A nanobody against a SiaC family protein, round by round

The starting design is a 121-residue nanobody that sits against a mostly helical face of its target, a SiaC family regulatory phosphoprotein domain-containing protein from Bacteroidota. All three of its binding loops, CDR1, CDR2 and CDR3, touch that surface.

Target sequence: MEVLKLKGTNVSPEVKFDHIAMTFDISGYSRPENVRDFYLPILKWLEQFVVELSTNRPSISKPIAFNFRLIYFNSSSAKFIFDMITHINAIHAIKFPVMVNWYYDEDDEELKEAGEELSEMADFSFSYYEVKKAK

Starting nanobody: DVQLVESGGGLVQAGGSLRLSCAASGFTFSDYWMYWGRQAPGKGREWVSDIGPLLGLKYYASSVKGRFTISRDNAKNTLYLQMNNLKPEDTALYYCVKGGDNPFDKEGNVWGQGTQVTVSS

Computed backbone of the complex, before any changes:
Amino acid sequence: MEVLKLKGTNVSPEVKFDHIAMTFDISGYSRPENVRDFYLPILKWLEQFVVELSTNRPSISKPIAFNFRLIYFNSSSAKFIFDMITHINAIHAIKFPVMVNWYYDEDDEELKEAGEELSEMADFSFSYYEVKKAK
Amino acid sequence: DVQLVESGGGLVQAGGSLRLSCAASGFTFSDYWMYWGRQAPGKGREWVSDIGPLLGLKYYASSVKGRFTISRDNAKNTLYLQMNNLKPEDTALYYCVKGGDNPFDKEGNVWGQGTQVTVSS
Repeated sequence: MEVLKLKGTNVSPEVKFDHIAMTFDISGYSRPENVRDFYLPILKWLEQFVVELSTNRPSISKPIAFNFRLIYFNSSSAKFIFDMITHINAIHAIKFPVMVNWYYDEDDEELKEAGEELSEMADFSFSYYEVKKAK
Repeated sequence: DVQLVESGGGLVQAGGSLRLSCAASGFTFSDYWMYWGRQAPGKGREWVSDIGPLLGLKYYASSVKGRFTISRDNAKNTLYLQMNNLKPEDTALYYCVKGGDNPFDKEGNVWGQGTQVTVSS
């Protein structure tokens, strides 16, 4: 499998999932015109990653951390973000330590609450990080 | 050689139901994302539903959500589409599709020959 690298746009997030460096970041805005076409390849990539972890059983010295730095996402994207969390939970289920770091802008209670709702389906805890606005 | 053989199409009254099947061979069925697509007369191909191999997560076009159910039987190498509450706009040639090895390359997908579904009003 190859490193996943997608450039961000006005309507779709930047995605960099590097299974070699063990760095996993998704950031920006999510309101793509074809939400399925955008997210389905990302979900397929995560499935391949789960299979590789299960097969190779590498020694992991620190948790596999997924950083969600989303500024906004619409309801259609939320369905696929939920499914991304489901795939990350599959890593936990095969006994690898994982974490989700959920970033939200200060004063964006709706985004923070979205992360809390998503964490309810996971068997691991999210960490929440408030991003301060520049003064 | 990948083979996808669709069946179960036919003529049905509006409000009726059909179950499509796809017999797959020539690849490890349980390793791949599988899809149903369709092509209505005079229109382009449209994705209908997707199902993943690992978690079995299912996705549907908004036009069919709540009416269609995708499923797979990995022991029988068979993909299914249960279609309920059929409407005339569901009239199309329905295709079984095998996902490719590269999730970002749709040209790696393999399409079957299709099975015709015709919904009369």

Every structure and every change in binding described here is a computed prediction that no measurement has confirmed. Residues are numbered sequentially along each chain, without an antibody numbering scheme.

In CDR1, Trp33 lies against the target's Leu40, Lys44 and Glu47. CDR2 spreads Leu54, Leu55, Leu57 and Tyr59 over the helices, while its Asp50 forms a salt bridge with the target's Arg36. In CDR3, Pro103 and Phe104 gather around the target's Pro41. Each round makes one or more replacements in the parent sequence, meaning the best design so far.

In round 1, Trp33 to Phe probably impairs binding, according to the prediction. Besides covering the target's Leu40, Lys44 and Glu47, the tryptophan forms a hydrogen bond to Glu47. Phenylalanine is smaller and has no donor in its ring, which may account for the loss, but the variant cannot be placed reliably on the target. The parent sequence stays as it is.

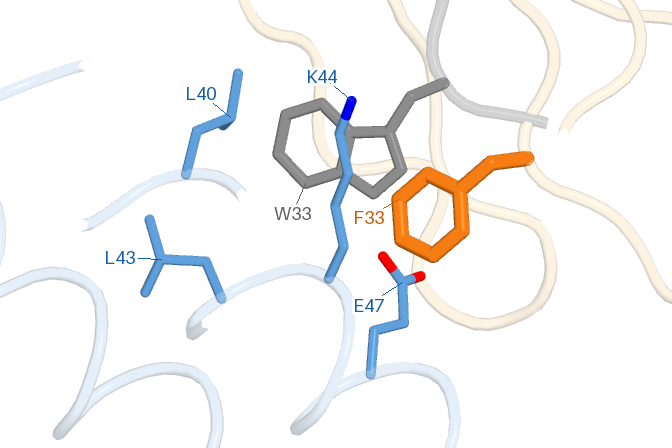
Trp33 to Phe beside the target's Leu40, Leu43, Lys44 and Glu47, with the old side chain in gray, the new one in orange and target residues in blue. Each close-up shows one of several predicted models, with close polar atoms joined by dashes; a bond that most other predictions lack is treated as absent in the text.

Round 2 combines Gly52 to Arg, Leu55 to His and Pro103 to Gln. Basically, the set pushes predicted binding sharply downward. In the parent sequence, Gly52 grazes the target's Glu47, Leu55 rests on its Thr86, His87 and Ala90, and Pro103 meets its Pro41 and Lys44. All three newcomers are more polar, but with no dependable model of the complex, the blame cannot be divided among them.

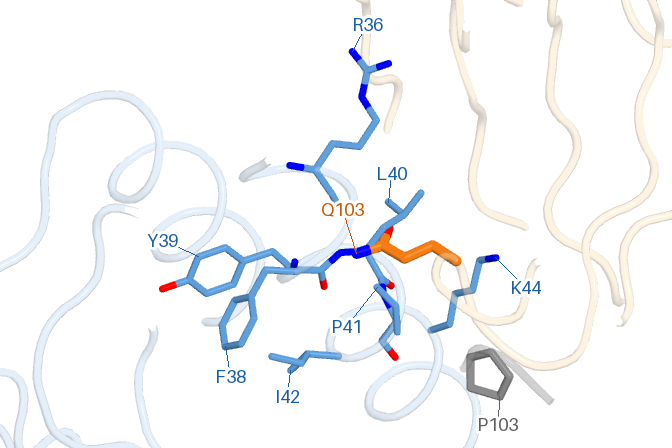
Pro103 to Gln, overlaid on the parent's pose near the target's Pro41 and Lys44.

In round 3, when you put Gly52 to Arg alone into the binder, predicted affinity for the target falls steeply. Glycine takes up almost no room beside the target's Glu47. Arginine could in principle pair with that acid, yet no convincing bound arrangement emerges. Perhaps the side chain is too long for the space, or its charge comes too near the target's Lys44.

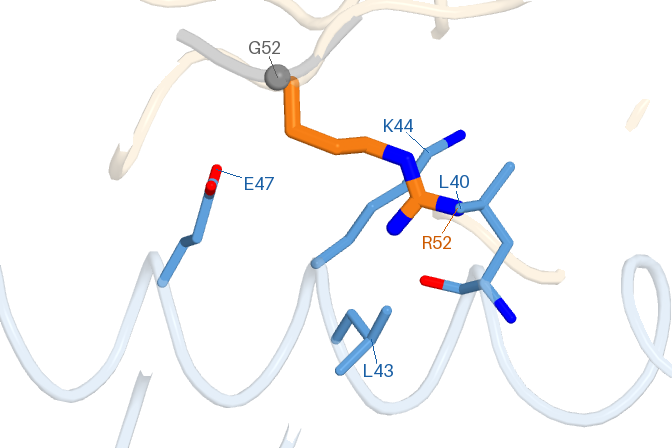
Gly52 to Arg, overlaid on the parent's pose among the target's Leu40, Leu43, Lys44 and Glu47.

In round 4, the effect of Leu54 to Lys, Tyr59 to Met and Phe104 to Ser on modelled binding is strongly detrimental. Leu54 ordinarily touches the target's Glu47 and Val50, Tyr59 covers its Leu40, Leu43 and Phe80 and hydrogen-bonds to its Asp83, and Phe104 reaches its Leu4, Leu6 and Pro41. Giving up two aromatic rings and a leucine plausibly removes too much nonpolar surface, though the variant's placement is uncertain.

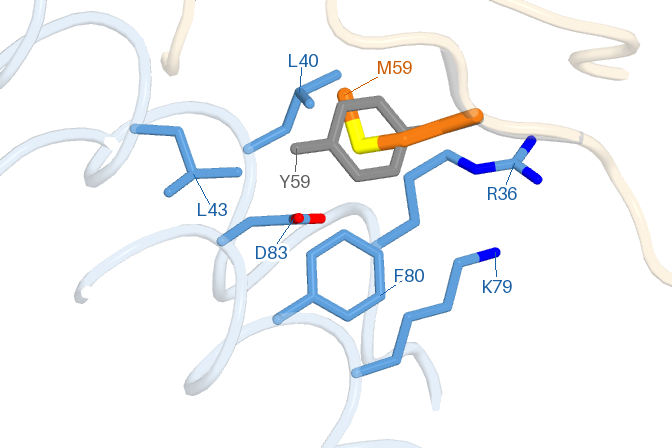
Tyr59 to Met, overlaid on the parent's pose near the target's Leu40, Leu43, Phe80 and Asp83.

In round 5, the combination of Tyr35 to Phe, Gly52 to Asp and Phe104 to Met is a predicted loss for binding. It removes the hydroxyl from Tyr35, which hydrogen-bonds to the target's Lys44, sets an acid near the target's Glu47, and trades the ring at 104 for a flexible chain. Any of these could matter, and there is no trustworthy structure to decide between them. The starting design remains the parent sequence.

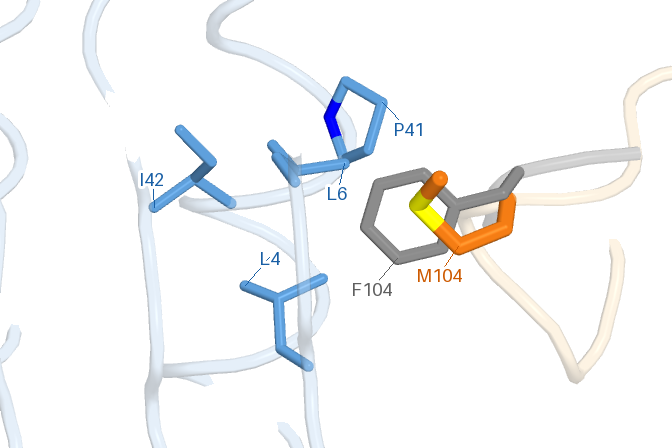
Phe104 to Met beside the target's Leu4, Leu6, Pro41 and Ile42.

In round 6, Gly52 to Leu probably improves binding, and by a wide computed margin. Where glycine offers next to nothing, leucine lies against the target's Leu40, Lys44 and Glu47. Lysine and glutamate have hydrocarbon stems beneath their charged tips, so a likely explanation is that leucine fills a gap with partly nonpolar walls. The binder's Trp33 lets go of Leu40 and Glu47, and its Pro53 eases away from Glu47, but the trade appears worthwhile. Leu52 joins the parent sequence.

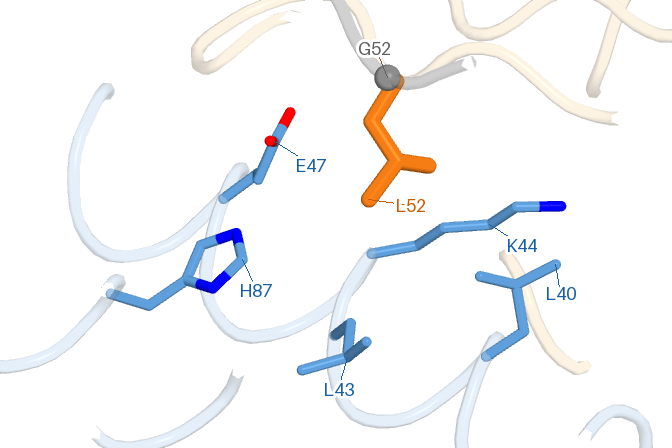
Gly52 to Leu among the target's Leu40, Leu43, Lys44, Glu47 and His87.

Round 7 tries Leu55 to Arg. Basically, it drives expected binding far downward. Leu55 now leans on the target's Thr86 and His87 while its backbone hydrogen-bonds to the target's Glu47. With arginine, the nanobody finds no clear resting place, which suggests that this patch suits a compact nonpolar side chain better than a long, charged one. Leucine stays.

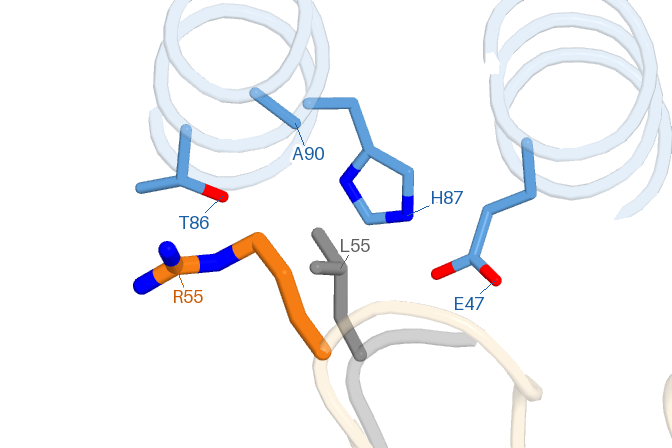
Leu55 to Arg near the target's Glu47, Thr86, His87 and Ala90.

In round 8, when you put Tyr59 to Phe into the binder, computed affinity drops heavily. The ring still touches the target's Leu40 and Phe80 and even adds its Leu43, while the binder's Leu57 picks up the target's His87. What disappears is the hydrogen bond to the target's Asp83. Since the two side chains differ only by a hydroxyl, that bond seems to be worth more than the extra packing, and Tyr59 is retained.

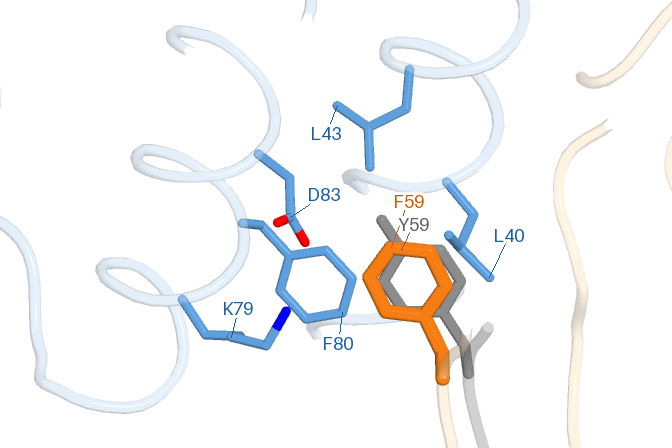
Tyr59 to Phe beside the target's Leu40, Leu43, Phe80 and Asp83.

In round 9, the effect of Trp33 to Phe, Pro53 to Arg and Asp101 to Pro on predicted binding is favorable. Trp33 by now rests only on the target's Lys44, whereas Phe33 also reaches Glu47 and Gln48. Arg53 makes a backbone hydrogen bond to Glu47, plausibly because it has the amide hydrogen that proline lacks, and Pro101 preserves the backbone bond to Gln48. Elsewhere, the binder's framework residue Trp47 takes over from Leu52 against the target's Leu40, and its Asp50 loses the salt bridge to the target's Arg36.

All three replacements are carried forward, though none can be credited individually. Phe33 was unfavorable alone in round 1, so it may fit better among its new neighbors, or its companions may outweigh its cost.

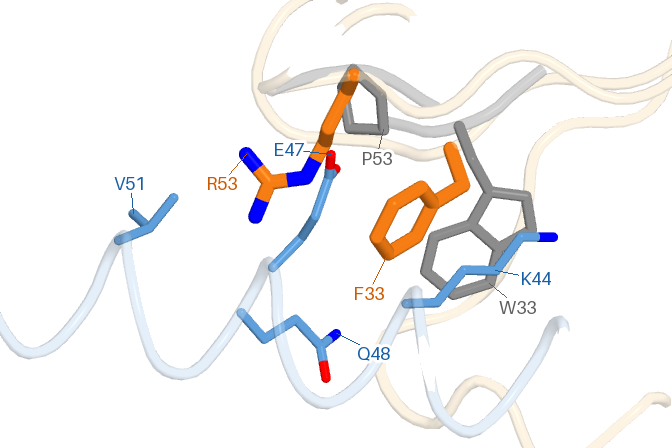
Trp33 to Phe and Pro53 to Arg beside the target's Lys44, Glu47, Gln48 and Val51.

In round 10, Pro103 to Leu is a large loss for modelled binding. Proline nestles against the target's Pro41, Lys44 and Trp45, and leucine keeps the last two but misses Pro41. Being nonpolar is apparently not enough here. Proline's compact ring may fit the surface better while also holding CDR3 in shape.

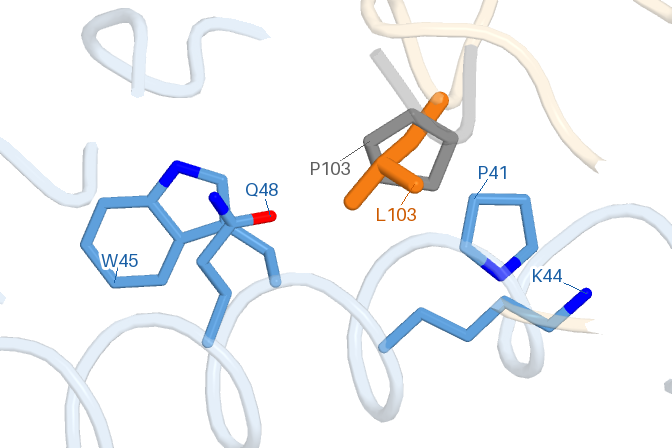
Pro103 to Leu near the target's Pro41, Lys44, Trp45 and Gln48.

In round 11, Leu54 to Arg probably impairs binding, and the predicted drop is large. Leu54 lies on the target's Glu47 and Val50, with a backbone hydrogen bond to Glu47. The arginine variant yields no reliable complex, so its contacts are unknown. One reading is that a possible charge pairing with Glu47 cannot make up for leucine's fit against the valine.

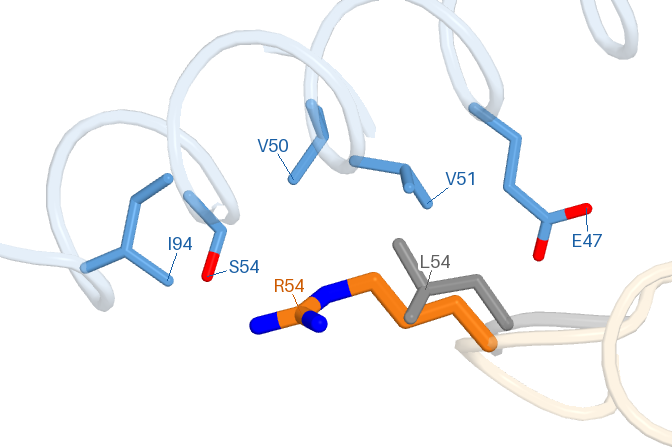
Leu54 to Arg near the target's Glu47, Val50 and Val51.

Round 12 tries Asn102 to Ser. Basically, this replacement pushes computed binding downward. Asparagine only brushes the target's Glu2, and serine makes no consistent contact at all. So small a change at the interface does not explain the result.

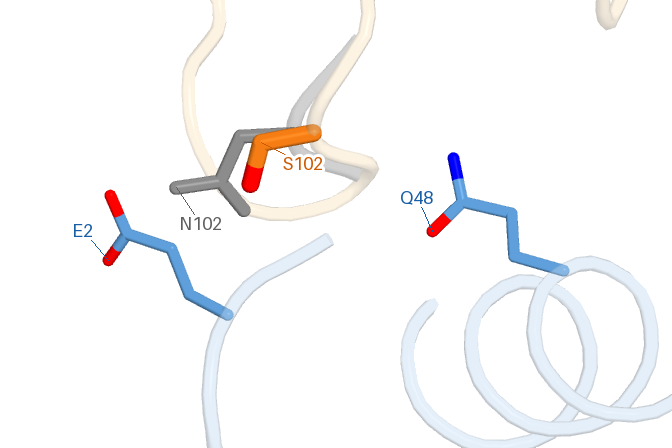
Asn102 to Ser with the target's Glu2 and Gln48.

In round 13, when you put Phe104 to Trp into the binder, expected affinity falls a long way. Phenylalanine occupies a hydrophobic patch formed by the target's Leu4, Leu6, Pro41 and Ile42. Tryptophan keeps Pro41 but otherwise shifts to the target's Met1, Trp45 and Gln48, and the binder's Pro103 loses its own hold on Pro41. The larger ring seems not to fit the original patch.

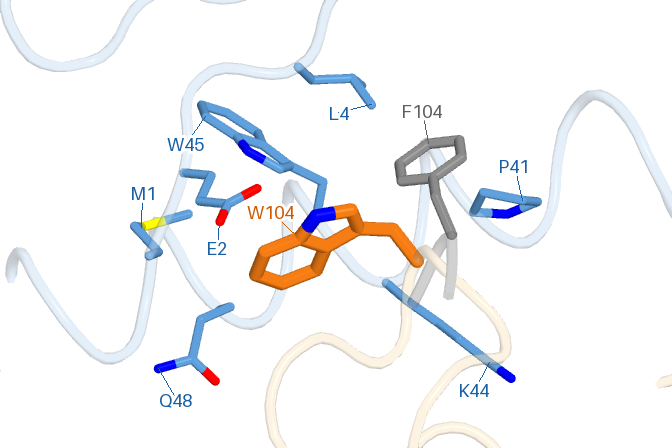
Phe104 to Trp among the target's Met1, Leu4, Pro41, Trp45 and Gln48.

In round 14, the effect of Pro103 to Gln, this time on its own, is strongly detrimental to predicted binding. Glutamine stays on the target's Pro41 and Lys44 but loses Trp45, and the binder's Phe104 comes away from the target's Ile42. With a polar and a nonpolar substitute both faring badly, proline's shape and rigidity look like the important features. The parent sequence is still the one from round 9.

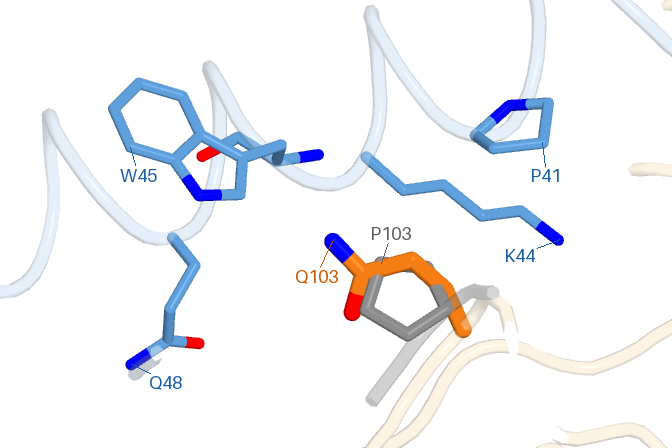
Pro103 to Gln near the target's Pro41, Lys44, Trp45 and Gln48.

In round 15, Leu52 to Gly, a return to the starting residue, is a major predicted loss for binding. Leucine's packing against the target's Leu43, Lys44 and Glu47 dwindles to a faint touch on Glu47. The binder's Arg53 gains contact with the target's Gln48, but its Phe33 leaves Glu47, and its Leu54 and Leu55 both lose their backbone bonds to that residue. Leu52 thus appears to seat the surrounding loop as well as fill a gap, and it stays.

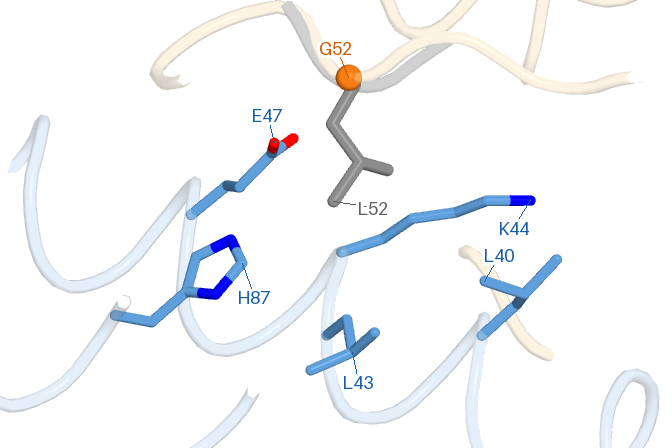
Leu52 to Gly among the target's Leu40, Leu43, Lys44, Glu47 and His87.

In round 16, Tyr35 to Gln probably impairs binding, severely so in the prediction. Neither side chain does more than skim the target's Lys44, so direct contact explains little. However, the binder's Phe33 loses the target's Glu47, and the binder's Trp47 loses the target's Leu40. The tyrosine, which is kept, may brace these neighbors from behind.

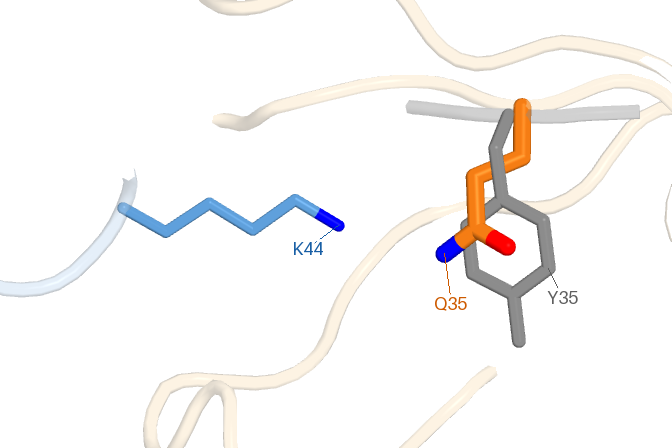
Tyr35 to Gln beside the target's Lys44.

Round 17 tries Arg53 to Met. Basically, it pushes predicted binding upward. Both residues make the same backbone hydrogen bond to the target's Glu47, so that contact does not account for the gain. The result does suggest that a positive charge is unnecessary here, despite the nearby acid. Met53 is carried forward.

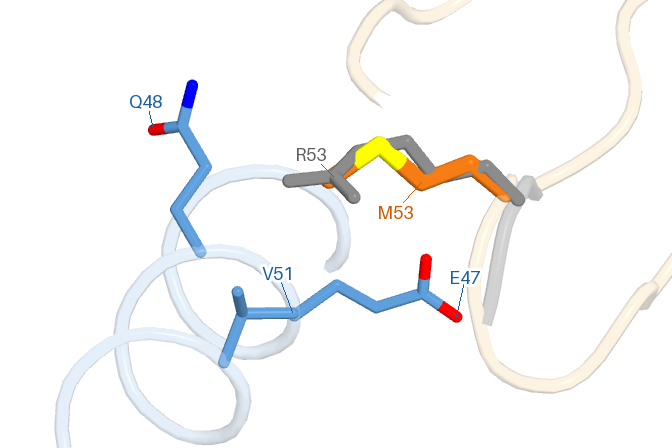
Arg53 to Met near the target's Glu47, Gln48 and Val51.

That variant is the best design overall, and it is predicted to bind far better than the start. It carries Trp33 to Phe, Gly52 to Leu, Pro53 to Met and Asp101 to Pro.

Final nanobody: DVQLVESGGGLVQAGGSLRLSCAASGFTFSDYFMYWGRQAPGKGREWVSDILMLLGLKYYASSVKGRFTISRDNAKNTLYLQMNNLKPEDTALYYCVKGGPNPFDKEGNVWGQGTQVTVSS

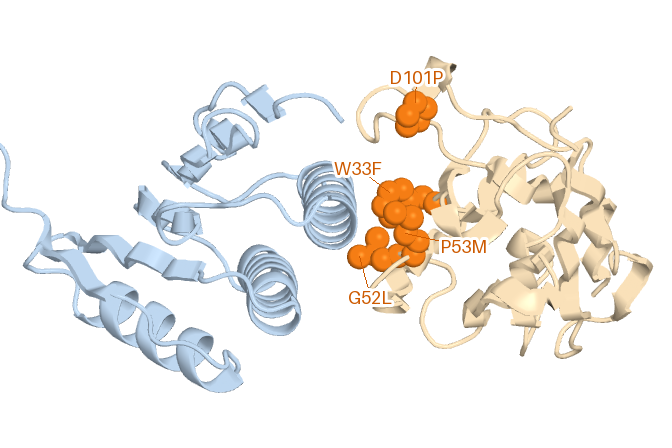
The whole final complex, with the target in pale blue, the binder in pale orange and the side chains that differ from the start as orange spheres.

The final complex is modelled with confidence, and the predictions favor a binder organized around the target's Lys44 and Glu47. Leu52 and Phe33 lie against both, while the backbone of binder residues 53 to 55 hydrogen-bonds to Glu47. Leucine at 52 is the clearest single gain, and methionine is preferred to arginine at 53. Leucines at 54 and 55 suit the target's Val50 and Val51 and its Thr86 and His87, respectively. Position 59 calls for tyrosine, with its ring on the target's Leu40 and Phe80 and its hydroxyl available to Asp83.

In CDR3, the predictions favor proline at 103 against the target's Pro41 and Trp45, and phenylalanine at 104 in the patch around its Leu4, Leu6 and Ile42. They also favor keeping the binder's Tyr35 and Asn102, however little these touch the target. The things to avoid are arginine at 52, 54 or 55, an empty space at 52, the loss of the hydroxyl at 59, a flexible substitute for Pro103 and a bulkier ring at 104. Although the center of this site is charged, the favored design meets it largely with well-fitted nonpolar side chains and backbone hydrogen bonds.